The target is holo-[acyl-carrier-protein] synthase, the enzyme that attaches a phosphopantetheine arm to acyl carrier protein. The site is mostly a face of beta strands, combining hydrophobic side chains with threonines and a few charged residues.

Target sequence: MAIIGLGTDIVEIARIEGVVERSGERLAKRILSELEWEQYQQHEKPVRFLAKRFAVKEAAAKALGTGIRNGLAFNQFEVVNDALGKPILRLYGAAAALAQQLGATSLHVTLADERRYACATVILER

Starting binder, a 65-residue minibinder: ESLLEKLLKMIVKKAGKNKKKVEKFVERYLKKNPSVSSAAEAAVIVRKIILEIAKEDPELFKFFR

Modelled complex:
């Protein structure tokens, strides 16, 4: 087992709330997959949902070594939950190709929010 | 070197000029969690450390952005 990438991100929830207030649905549509968009629209706390997805996707892109740039985009990452409710990060497109090129065999994601912040850490293993 | 120690060194390296401050938080958690057997456990601890840093020293918060 070898760690080949580590990414972490933390975002102030009020910052996300401010962007949503100014731009409506544009931020969410840029960040979320279609599946996540459906969940967002029905979520009790949509700003917190969005903040957590933002933090996860930023952390994942950092773990891949680049951040959201150089062909990586938010829509190449999707969070789903397994049967026990554990978050699983799925990669698509350029993000999936990069993980494969790096030799990643496992990806571990953790996320949380509290009063002020949403935060996430992603680890890639080979 | 333990998995947690390796990951925490990576965080300290990312801190740049703030290495000393971040090392302080890292050392505190290493004493509390000397043994971690999986990457999933280590990821949780790393996340908690980052959150603690943001809450106790907001100026360090910016290096994660």

The binder's helix 1 lies against the target's Ile3, Leu6 and Ile123. Helix 3 crosses the strands from the target's His108 to its Tyr117, and helix 4 and the tail sit near its Asp9 and Ile10. All structures and binding effects here are computed estimates that only experiments could confirm. Each trial makes changes to the binder's parent sequence, meaning the best design up to that point.

Trial 1 is Ala40Ser, in helix 3, where the alanine grazes the target's His108. For this binder, the change is predicted to hinder binding. The variant cannot be placed reliably on the target, so no contacts explain the result. The parent sequence stays.

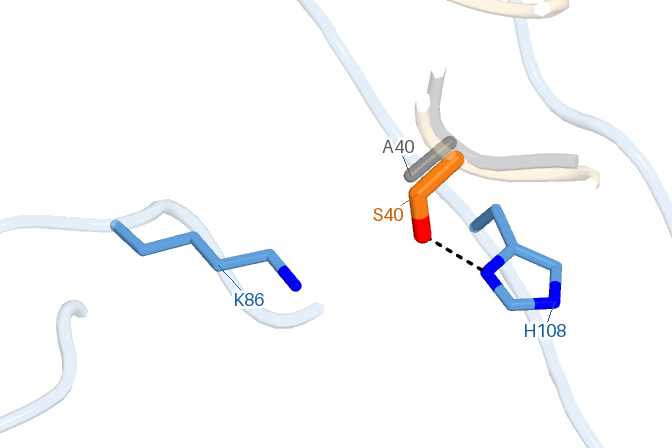
Ala40Ser near the target's Lys86 and His108, with the old side chain gray, the new one orange and target residues blue. Only one of the repeated predictions is pictured each time, with dashes for its possible hydrogen bonds; only those that persist from model to model count as bonds in the text.

Trial 2 is Leu51Ile, at a helix 3 residue resting against the target's Glu114, Tyr117 and Cys119. The variant is predicted to bind about as well as the parent sequence. Isoleucine keeps Glu114 and Cys119 but leaves Tyr117, as does the binder's Lys55, while the binder's Ile50 gains Cys119. These shifts may roughly cancel, and the change is not kept.

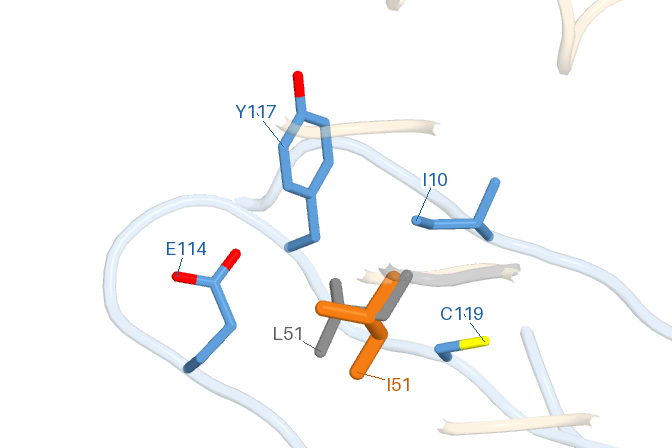
Leu51Ile with the target's Ile10, Glu114, Tyr117 and Cys119.

Trial 3 pairs Leu7Asn with Leu51Val. Leu7, in helix 1, meets the target's Ile3, Leu6 and Ile123, and Leu51 meets its Glu114, Tyr117 and Cys119. Together they make predicted binding much weaker, and both are dropped. No dependable pose emerges. A polar amide in a hydrophobic patch and a shorter side chain at 51 could each be costly.

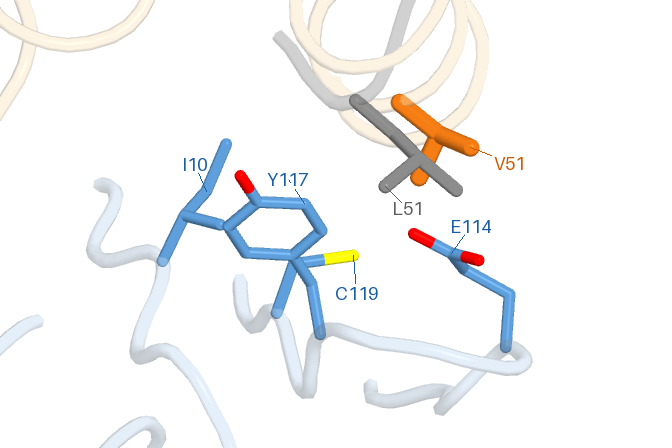
Leu51Val with the target's Ile10, Glu114, Tyr117 and Cys119.

Trial 4 combines Lys14Glu and Ala43Glu. Lys14, in helix 1, only brushes the target's Leu6, while Ala43, in helix 3, sits against its Ile123. Set against the parent sequence, the variant is expected to bind far more weakly and is discarded. Its placement is again uncertain. Pressing a carboxylate against isoleucine is a plausible problem, though the charge reversal at 14 may contribute.

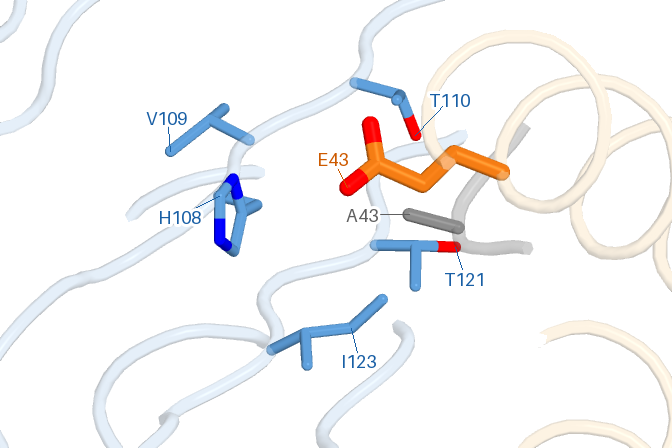
Ala43Glu with the target's His108, Val109, Thr110, Thr121 and Ile123.

Trial 5 makes Val44Ala, Arg47Asn and Phe61Ala. In helix 3, Val44 touches the target's Thr110, and Arg47 hydrogen-bonds to that threonine while lying across Leu111, Ala112, Cys119 and Ala120. Phe61, in helix 4, contacts the target's Ile10 and Tyr117. For this binder, the set is predicted to help binding greatly, and it becomes the parent sequence.

Asn47 now hydrogen-bonds to the target's backbone at Thr110, Cys119 and Thr121, and to the Thr121 side chain. Both new alanines make only faint contact. The binder's Ala43 and Ile50 gain the target's Thr121 and Cys119 respectively, and its Arg65 makes a backbone hydrogen bond to the target's Lys62, although Ala39 and Leu51 lose some packing. A short amide, able to donate and accept hydrogen bonds, suits exposed strand backbone, and smaller side chains may let the helix settle closer. No single change can be credited.

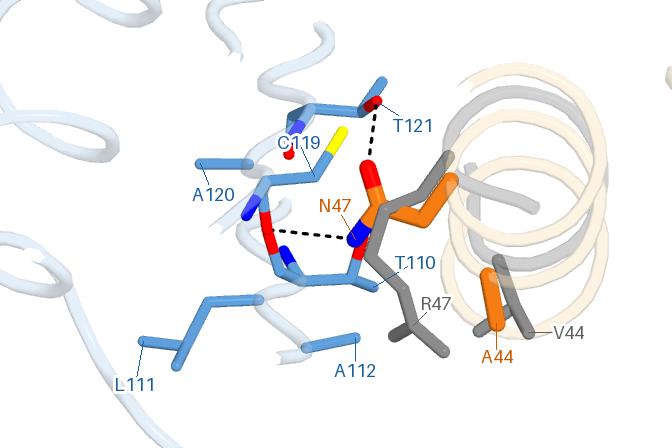
Arg47Asn and Val44Ala with the target's Thr110, Leu111, Ala112, Cys119, Ala120 and Thr121.

Trial 6 brings together Leu7Phe, Ala44Glu and Ile50Val. Leu7 occupies the patch around the target's Leu6, Ala44 skims its Thr110, and Ile50 in helix 3 covers its Thr8, Ile10 and Cys119. The variant is a much weaker predicted binder than the parent sequence, which stands. Phe7 and the binder's Ile11 both lose Leu6, Val50 loses Thr8, and Glu44 makes no firm contact. New contacts from the binder's Ala39 and Phe64 apparently do not make up for the disturbed packing.

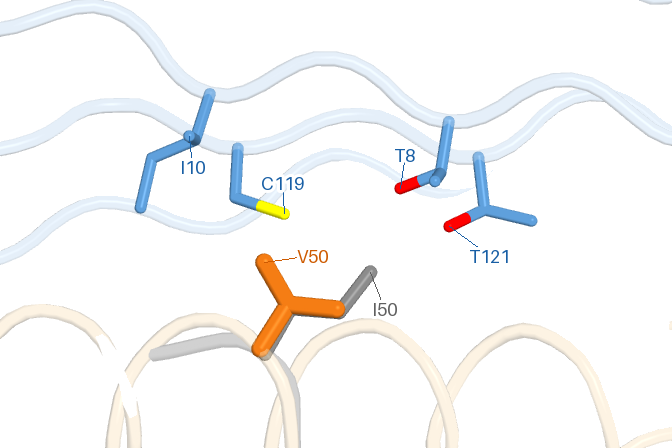
Ile50Val with the target's Thr8, Ile10, Cys119 and Thr121.

Trial 7 is Ala40Val with Ala54Ser, both in helix 3. Ala40 now lightly touches the target's Thr110, and Ala54 lies against its Tyr117. The pair makes computed binding weaker and is not retained. Val40 reaches His108 and Ser54 keeps Tyr117, but the binder's Asn47 loses its hydrogen bond to the Cys119 backbone. Larger side chains at these positions may nudge the helix out of place.

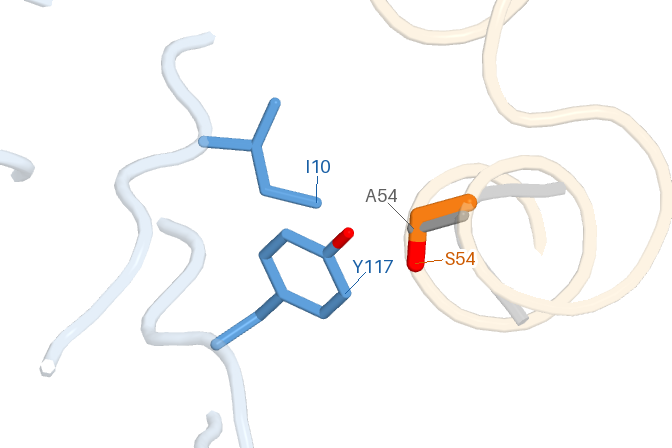
Ala54Ser beside the target's Ile10 and Tyr117.

Trial 8 introduces Leu7Lys, Lys55Tyr and Pro58Arg. Leu7 contacts the target's Ile3, Leu6 and Ile123, Lys55 in helix 3 rests on its Glu114, and Pro58 in helix 4 grazes its Tyr117. Compared with the parent sequence, predicted binding is far weaker, so none is kept. Lys7 shifts to the target's Leu6 and Thr8, and the binder's Met10 and Ile11 come off Leu6. Tyr55 hardly reaches Glu114, and Arg58 lands beside the target's Arg116. Charge in a hydrophobic patch and repulsion between arginines are both likely costs.

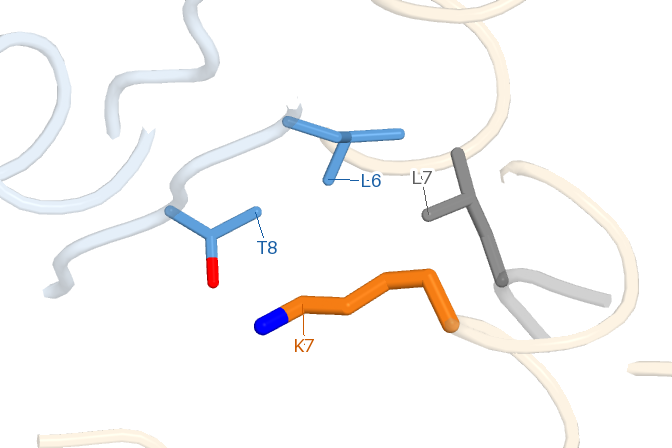
Leu7Lys with the target's Leu6 and Thr8, the old binder laid onto the new pose.

Trial 9 is Lys6Arg with Arg65Gln. Lys6, in helix 1, touches the target's Ile3. The terminal Arg65 makes its backbone hydrogen bond to the target's Lys62 but sits near the like-charged Arg15. For this binder, the pair is predicted to be roughly binding-neutral, and the parent sequence remains. Gln65 keeps the hydrogen bond, removes the charge conflict and meets the target's Ile10, while Arg6 mostly leaves Ile3. A small gain may offset a small loss.

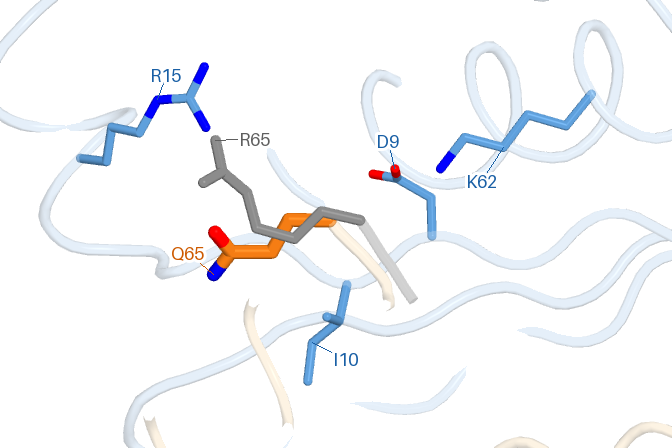
Arg65Gln with the target's Asp9, Ile10, Arg15 and Lys62.

Trial 10 makes Lys14Asp, Asn47Ser and Ile50Met. Lys14 brushes the target's Leu6, Asn47 bonds to its strand backbone, and Ile50 covers its Thr8, Ile10 and Cys119. This variant is modelled as a weaker binder than the parent sequence and is set aside. Asp14 has no lasting contact, and Met50 keeps the same partners. Ser47 hydrogen-bonds to Thr110 and Thr121 but loses Cys119 and Ala120. Serine may be too short to stand in for the amide, though it is not tested alone.

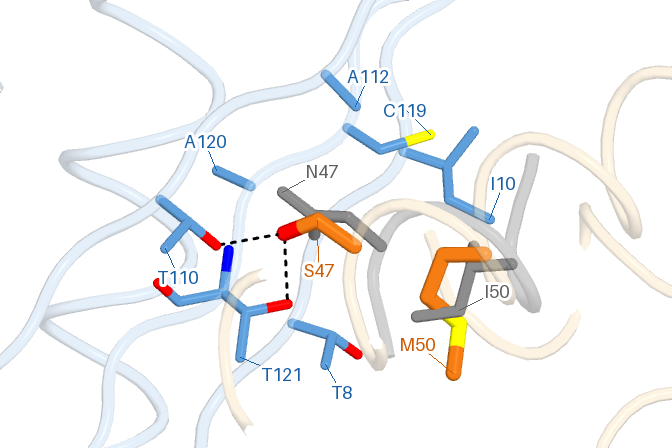
Asn47Ser and Ile50Met with the target's Thr8, Ile10, Thr110, Ala112, Cys119, Ala120 and Thr121.

Trial 11 pairs Ala54Ile, facing the target's Tyr117, with Lys55Asn, facing its Glu114. The changes make predicted binding much weaker and are dropped. Ile54 adds contact with the target's Ile10, but Asn55 scarcely meets Glu114. The binder's Ala43 leaves Thr121, and its Asn47 trades the Thr110 backbone for that of Ala120. Bulk at 54 may displace the helix, and removing a positive charge near glutamate could add to the cost.

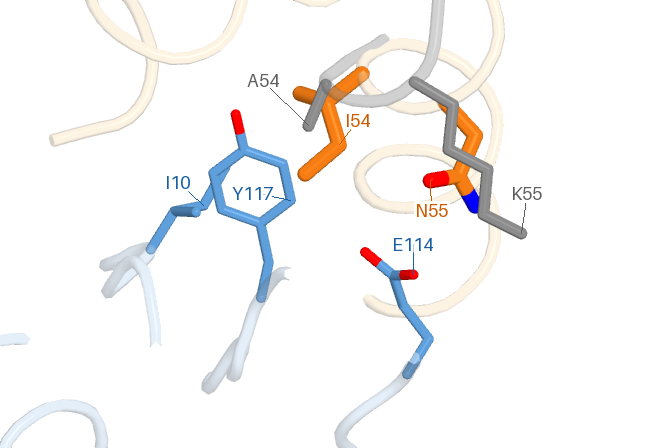
Ala54Ile and Lys55Asn with the target's Ile10, Glu114 and Tyr117.

Trial 12 is Ile11Gly with Phe64Ser. Ile11, in helix 1, lies against the target's Leu6, and Phe64, in helix 4, sits loosely by its Thr8, Asp9, Ile10 and Lys62. Relative to the parent sequence, the variant is expected to bind far more weakly, and it is discarded. Gly11 loses contact, the binder's Leu7 leaves Ile3, and Ser64 remains loosely placed. Removing these large hydrophobic side chains may undermine the binder's own fold too, especially as glycine tends to destabilize helices.

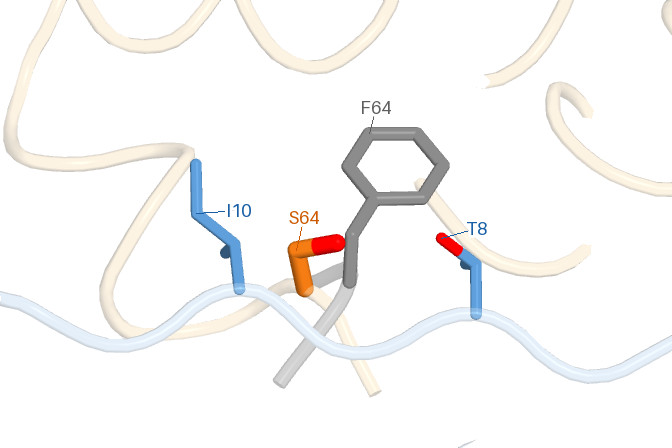
Phe64Ser near the target's Thr8 and Ile10.

Trial 13 is Leu7Met alone, at the patch formed by the target's Ile3, Leu6 and Ile123. For this binder, it is predicted to hinder binding, so leucine stays. Methionine keeps Ile3 and Ile123 but loses Leu6. Hydrophobicity alone seems insufficient here, and leucine's branched shape probably matters, consistent with the losses in the variants carrying asparagine, phenylalanine or lysine.

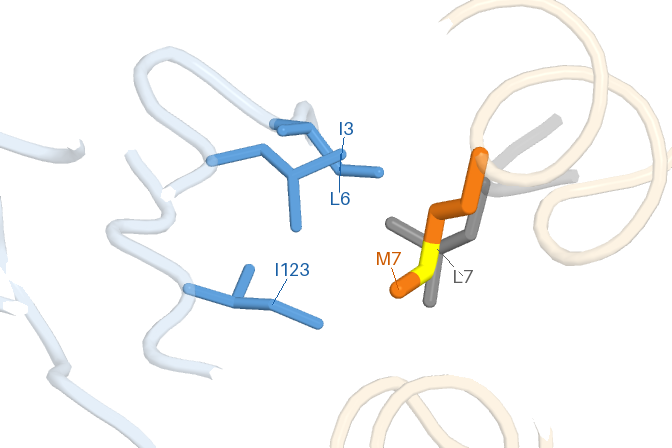
Leu7Met with the target's Ile3, Leu6 and Ile123.

Trial 14 is Phe64Ile, replacing the ring that skims the target's Thr8, Asp9, Ile10 and Lys62. The variant is a weaker predicted binder than the parent sequence and is not kept. Ile64 makes a backbone hydrogen bond to Thr8, but the binder's Val46 loses Thr121 and its Arg65 loses the bond to Lys62. Phenylalanine may help position neighboring residues despite its light contact.

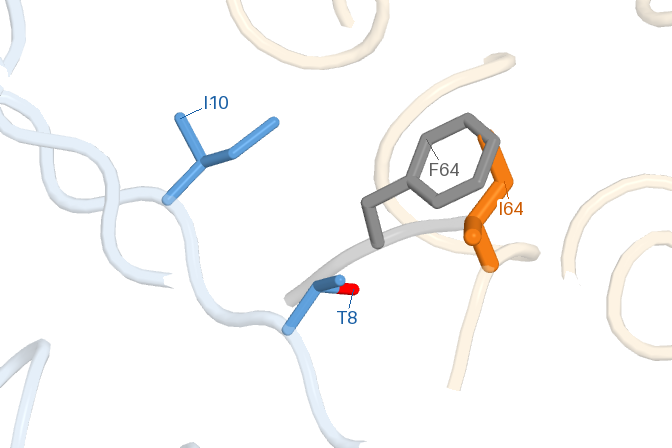
Phe64Ile near the target's Thr8 and Ile10.

Trial 15 combines Asn47Gln, Ala54Leu and Arg65Tyr. Asn47 bonds to the target's backbone at Thr110, Cys119 and Thr121, Ala54 meets its Tyr117, and Arg65 lies by its Arg15 and Lys62. The combination makes computed binding much weaker, leaving the parent sequence in place. Gln47 keeps the bonds to Cys119 and Thr121 but not to Thr110. Leu54 and Tyr65 both reach the target's Ile10, yet the binder's Ile11 and Ala43 lose Leu6 and Thr121 respectively. The added bulk may prop the binder away from the sheet.

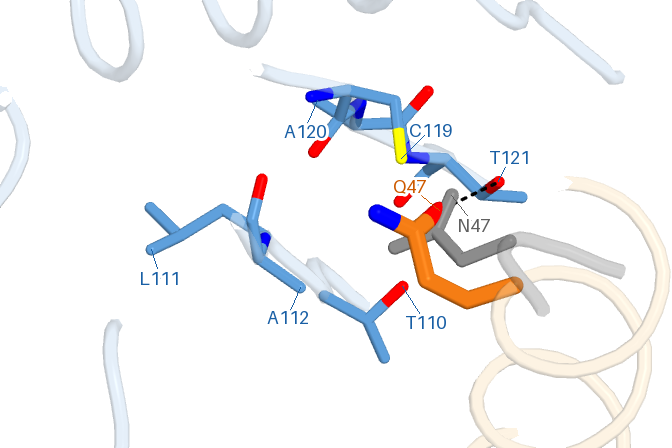
Asn47Gln with the target's Thr110, Leu111, Ala112, Cys119, Ala120 and Thr121.

Trial 16 is Met10Lys with Lys14Ser, both in helix 1. Met10 contacts the target's Ile3 and Leu6, and Lys14 just reaches Leu6. Against the parent sequence, the variant is predicted to bind more weakly, and both changes are dropped. Lys10 keeps only Leu6, and Ser14 has no persistent contact. A charged group probably suits this hydrophobic surface poorly, although every variant lacking Lys14 has also fared worse.

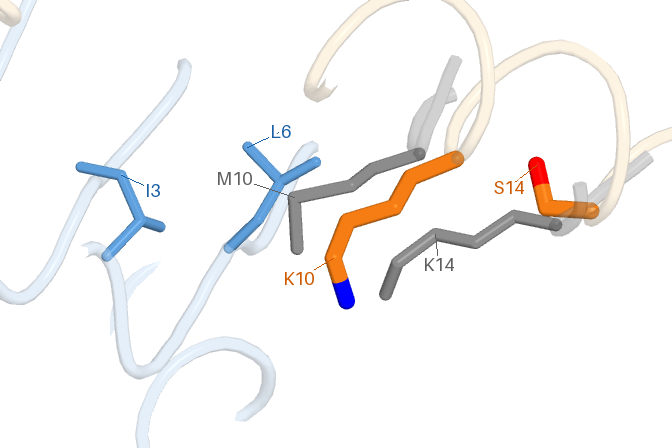
Met10Lys and Lys14Ser with the target's Ile3 and Leu6.

Trial 17 is Val46Ile, at a helix 3 residue resting on the target's Thr121. For this binder, the change is predicted to help binding, and it enters the parent sequence. Ile46 keeps Thr121 and the binder's Ala39 regains Glu125, while Asn47 gives up its bond to the Thr110 backbone. The extra methylene may fill space more snugly, though the contacts alone do not clearly explain the gain.

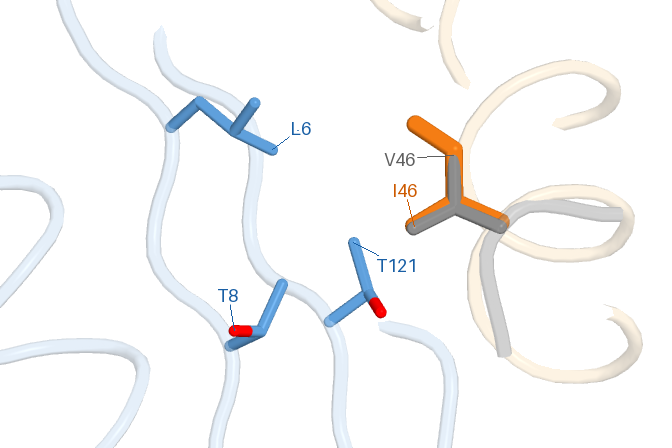
Val46Ile with the target's Leu6, Thr8 and Thr121.

Trial 18 pairs Met10Ile with Asn18Asp. Met10 lies against the target's Leu6, while Asn18, in a loop, has no regular contact with the target. The variant is a stronger predicted binder than the parent sequence, and both changes are kept. The binder's Ile10 holds Leu6, and Asp18 stays clear. Its Ala40 and Leu51 gain the target's His108 and Ala112 respectively, while Leu7 loses Ile123 and Ala43 loses Thr121. A less flexible hydrophobic side chain may seat helix 1 better, but an indirect effect of Asp18 cannot be excluded.

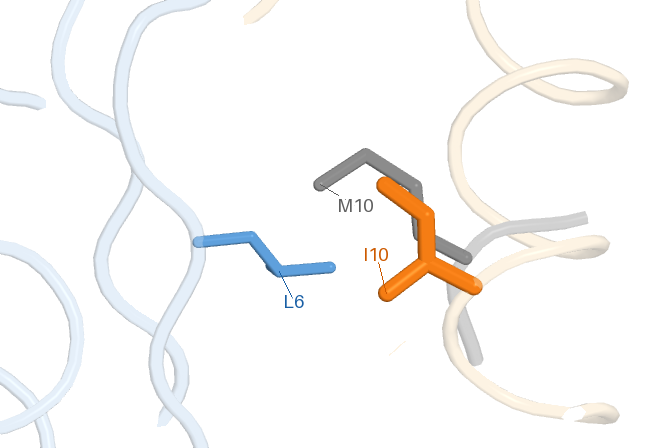
Met10Ile beside the target's Leu6.

The best design overall carries Met10Ile, Asn18Asp, Val44Ala, Val46Ile, Arg47Asn and Phe61Ala. It is predicted to bind far better than the starting binder, and its interface is modelled with confidence.

Final sequence: ESLLEKLLKIIVKKAGKDKKKVEKFVERYLKKNPSVSSAAEAAAIINKIILEIAKEDPELAKFFR

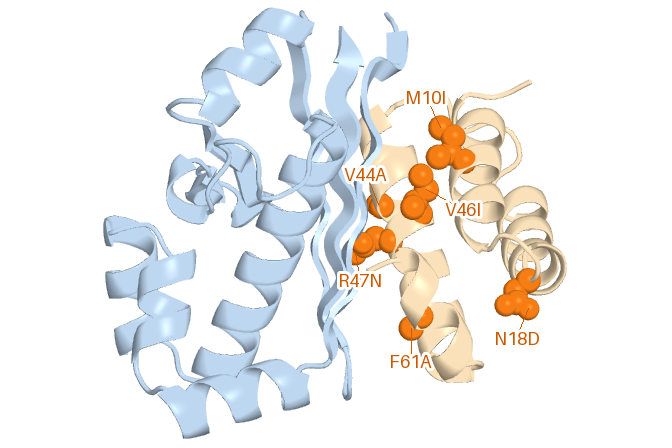
The final complex, with the target pale blue, the binder pale orange and side chains that differ from the start as orange spheres.

The predictions favor a binder whose helix 3 lies close along the target's strands, with a compact hydrogen-bonding side chain at its center. Asn47 fills that role, bonding in the final model to the backbone of the target's Cys119, Ala120 and Thr121. Around it they favor aliphatic residues: Ile46 against the target's Thr121, Ile50 across its Thr8, Ile10 and Cys119, and leucine or isoleucine at 51 near Cys119. Alanine is the favored residue at binder positions 40, 43 and 54, and it accompanies the large gain at 44 and 61.

On helix 1, the predictions favor branched hydrophobic residues, with isoleucines at 10 and 11 covering the target's Leu6 and Leu3 meeting its Ile3. Leu7 and Phe64 are worth keeping, since even hydrophobic replacements lower predicted binding, and Lys55 complements the target's Glu114. The models argue against charge on the hydrophobic patches, positive charge near the target's Arg116, and extra bulk where helix 3 runs closest to the sheet, though these warnings come from changes tested in combination.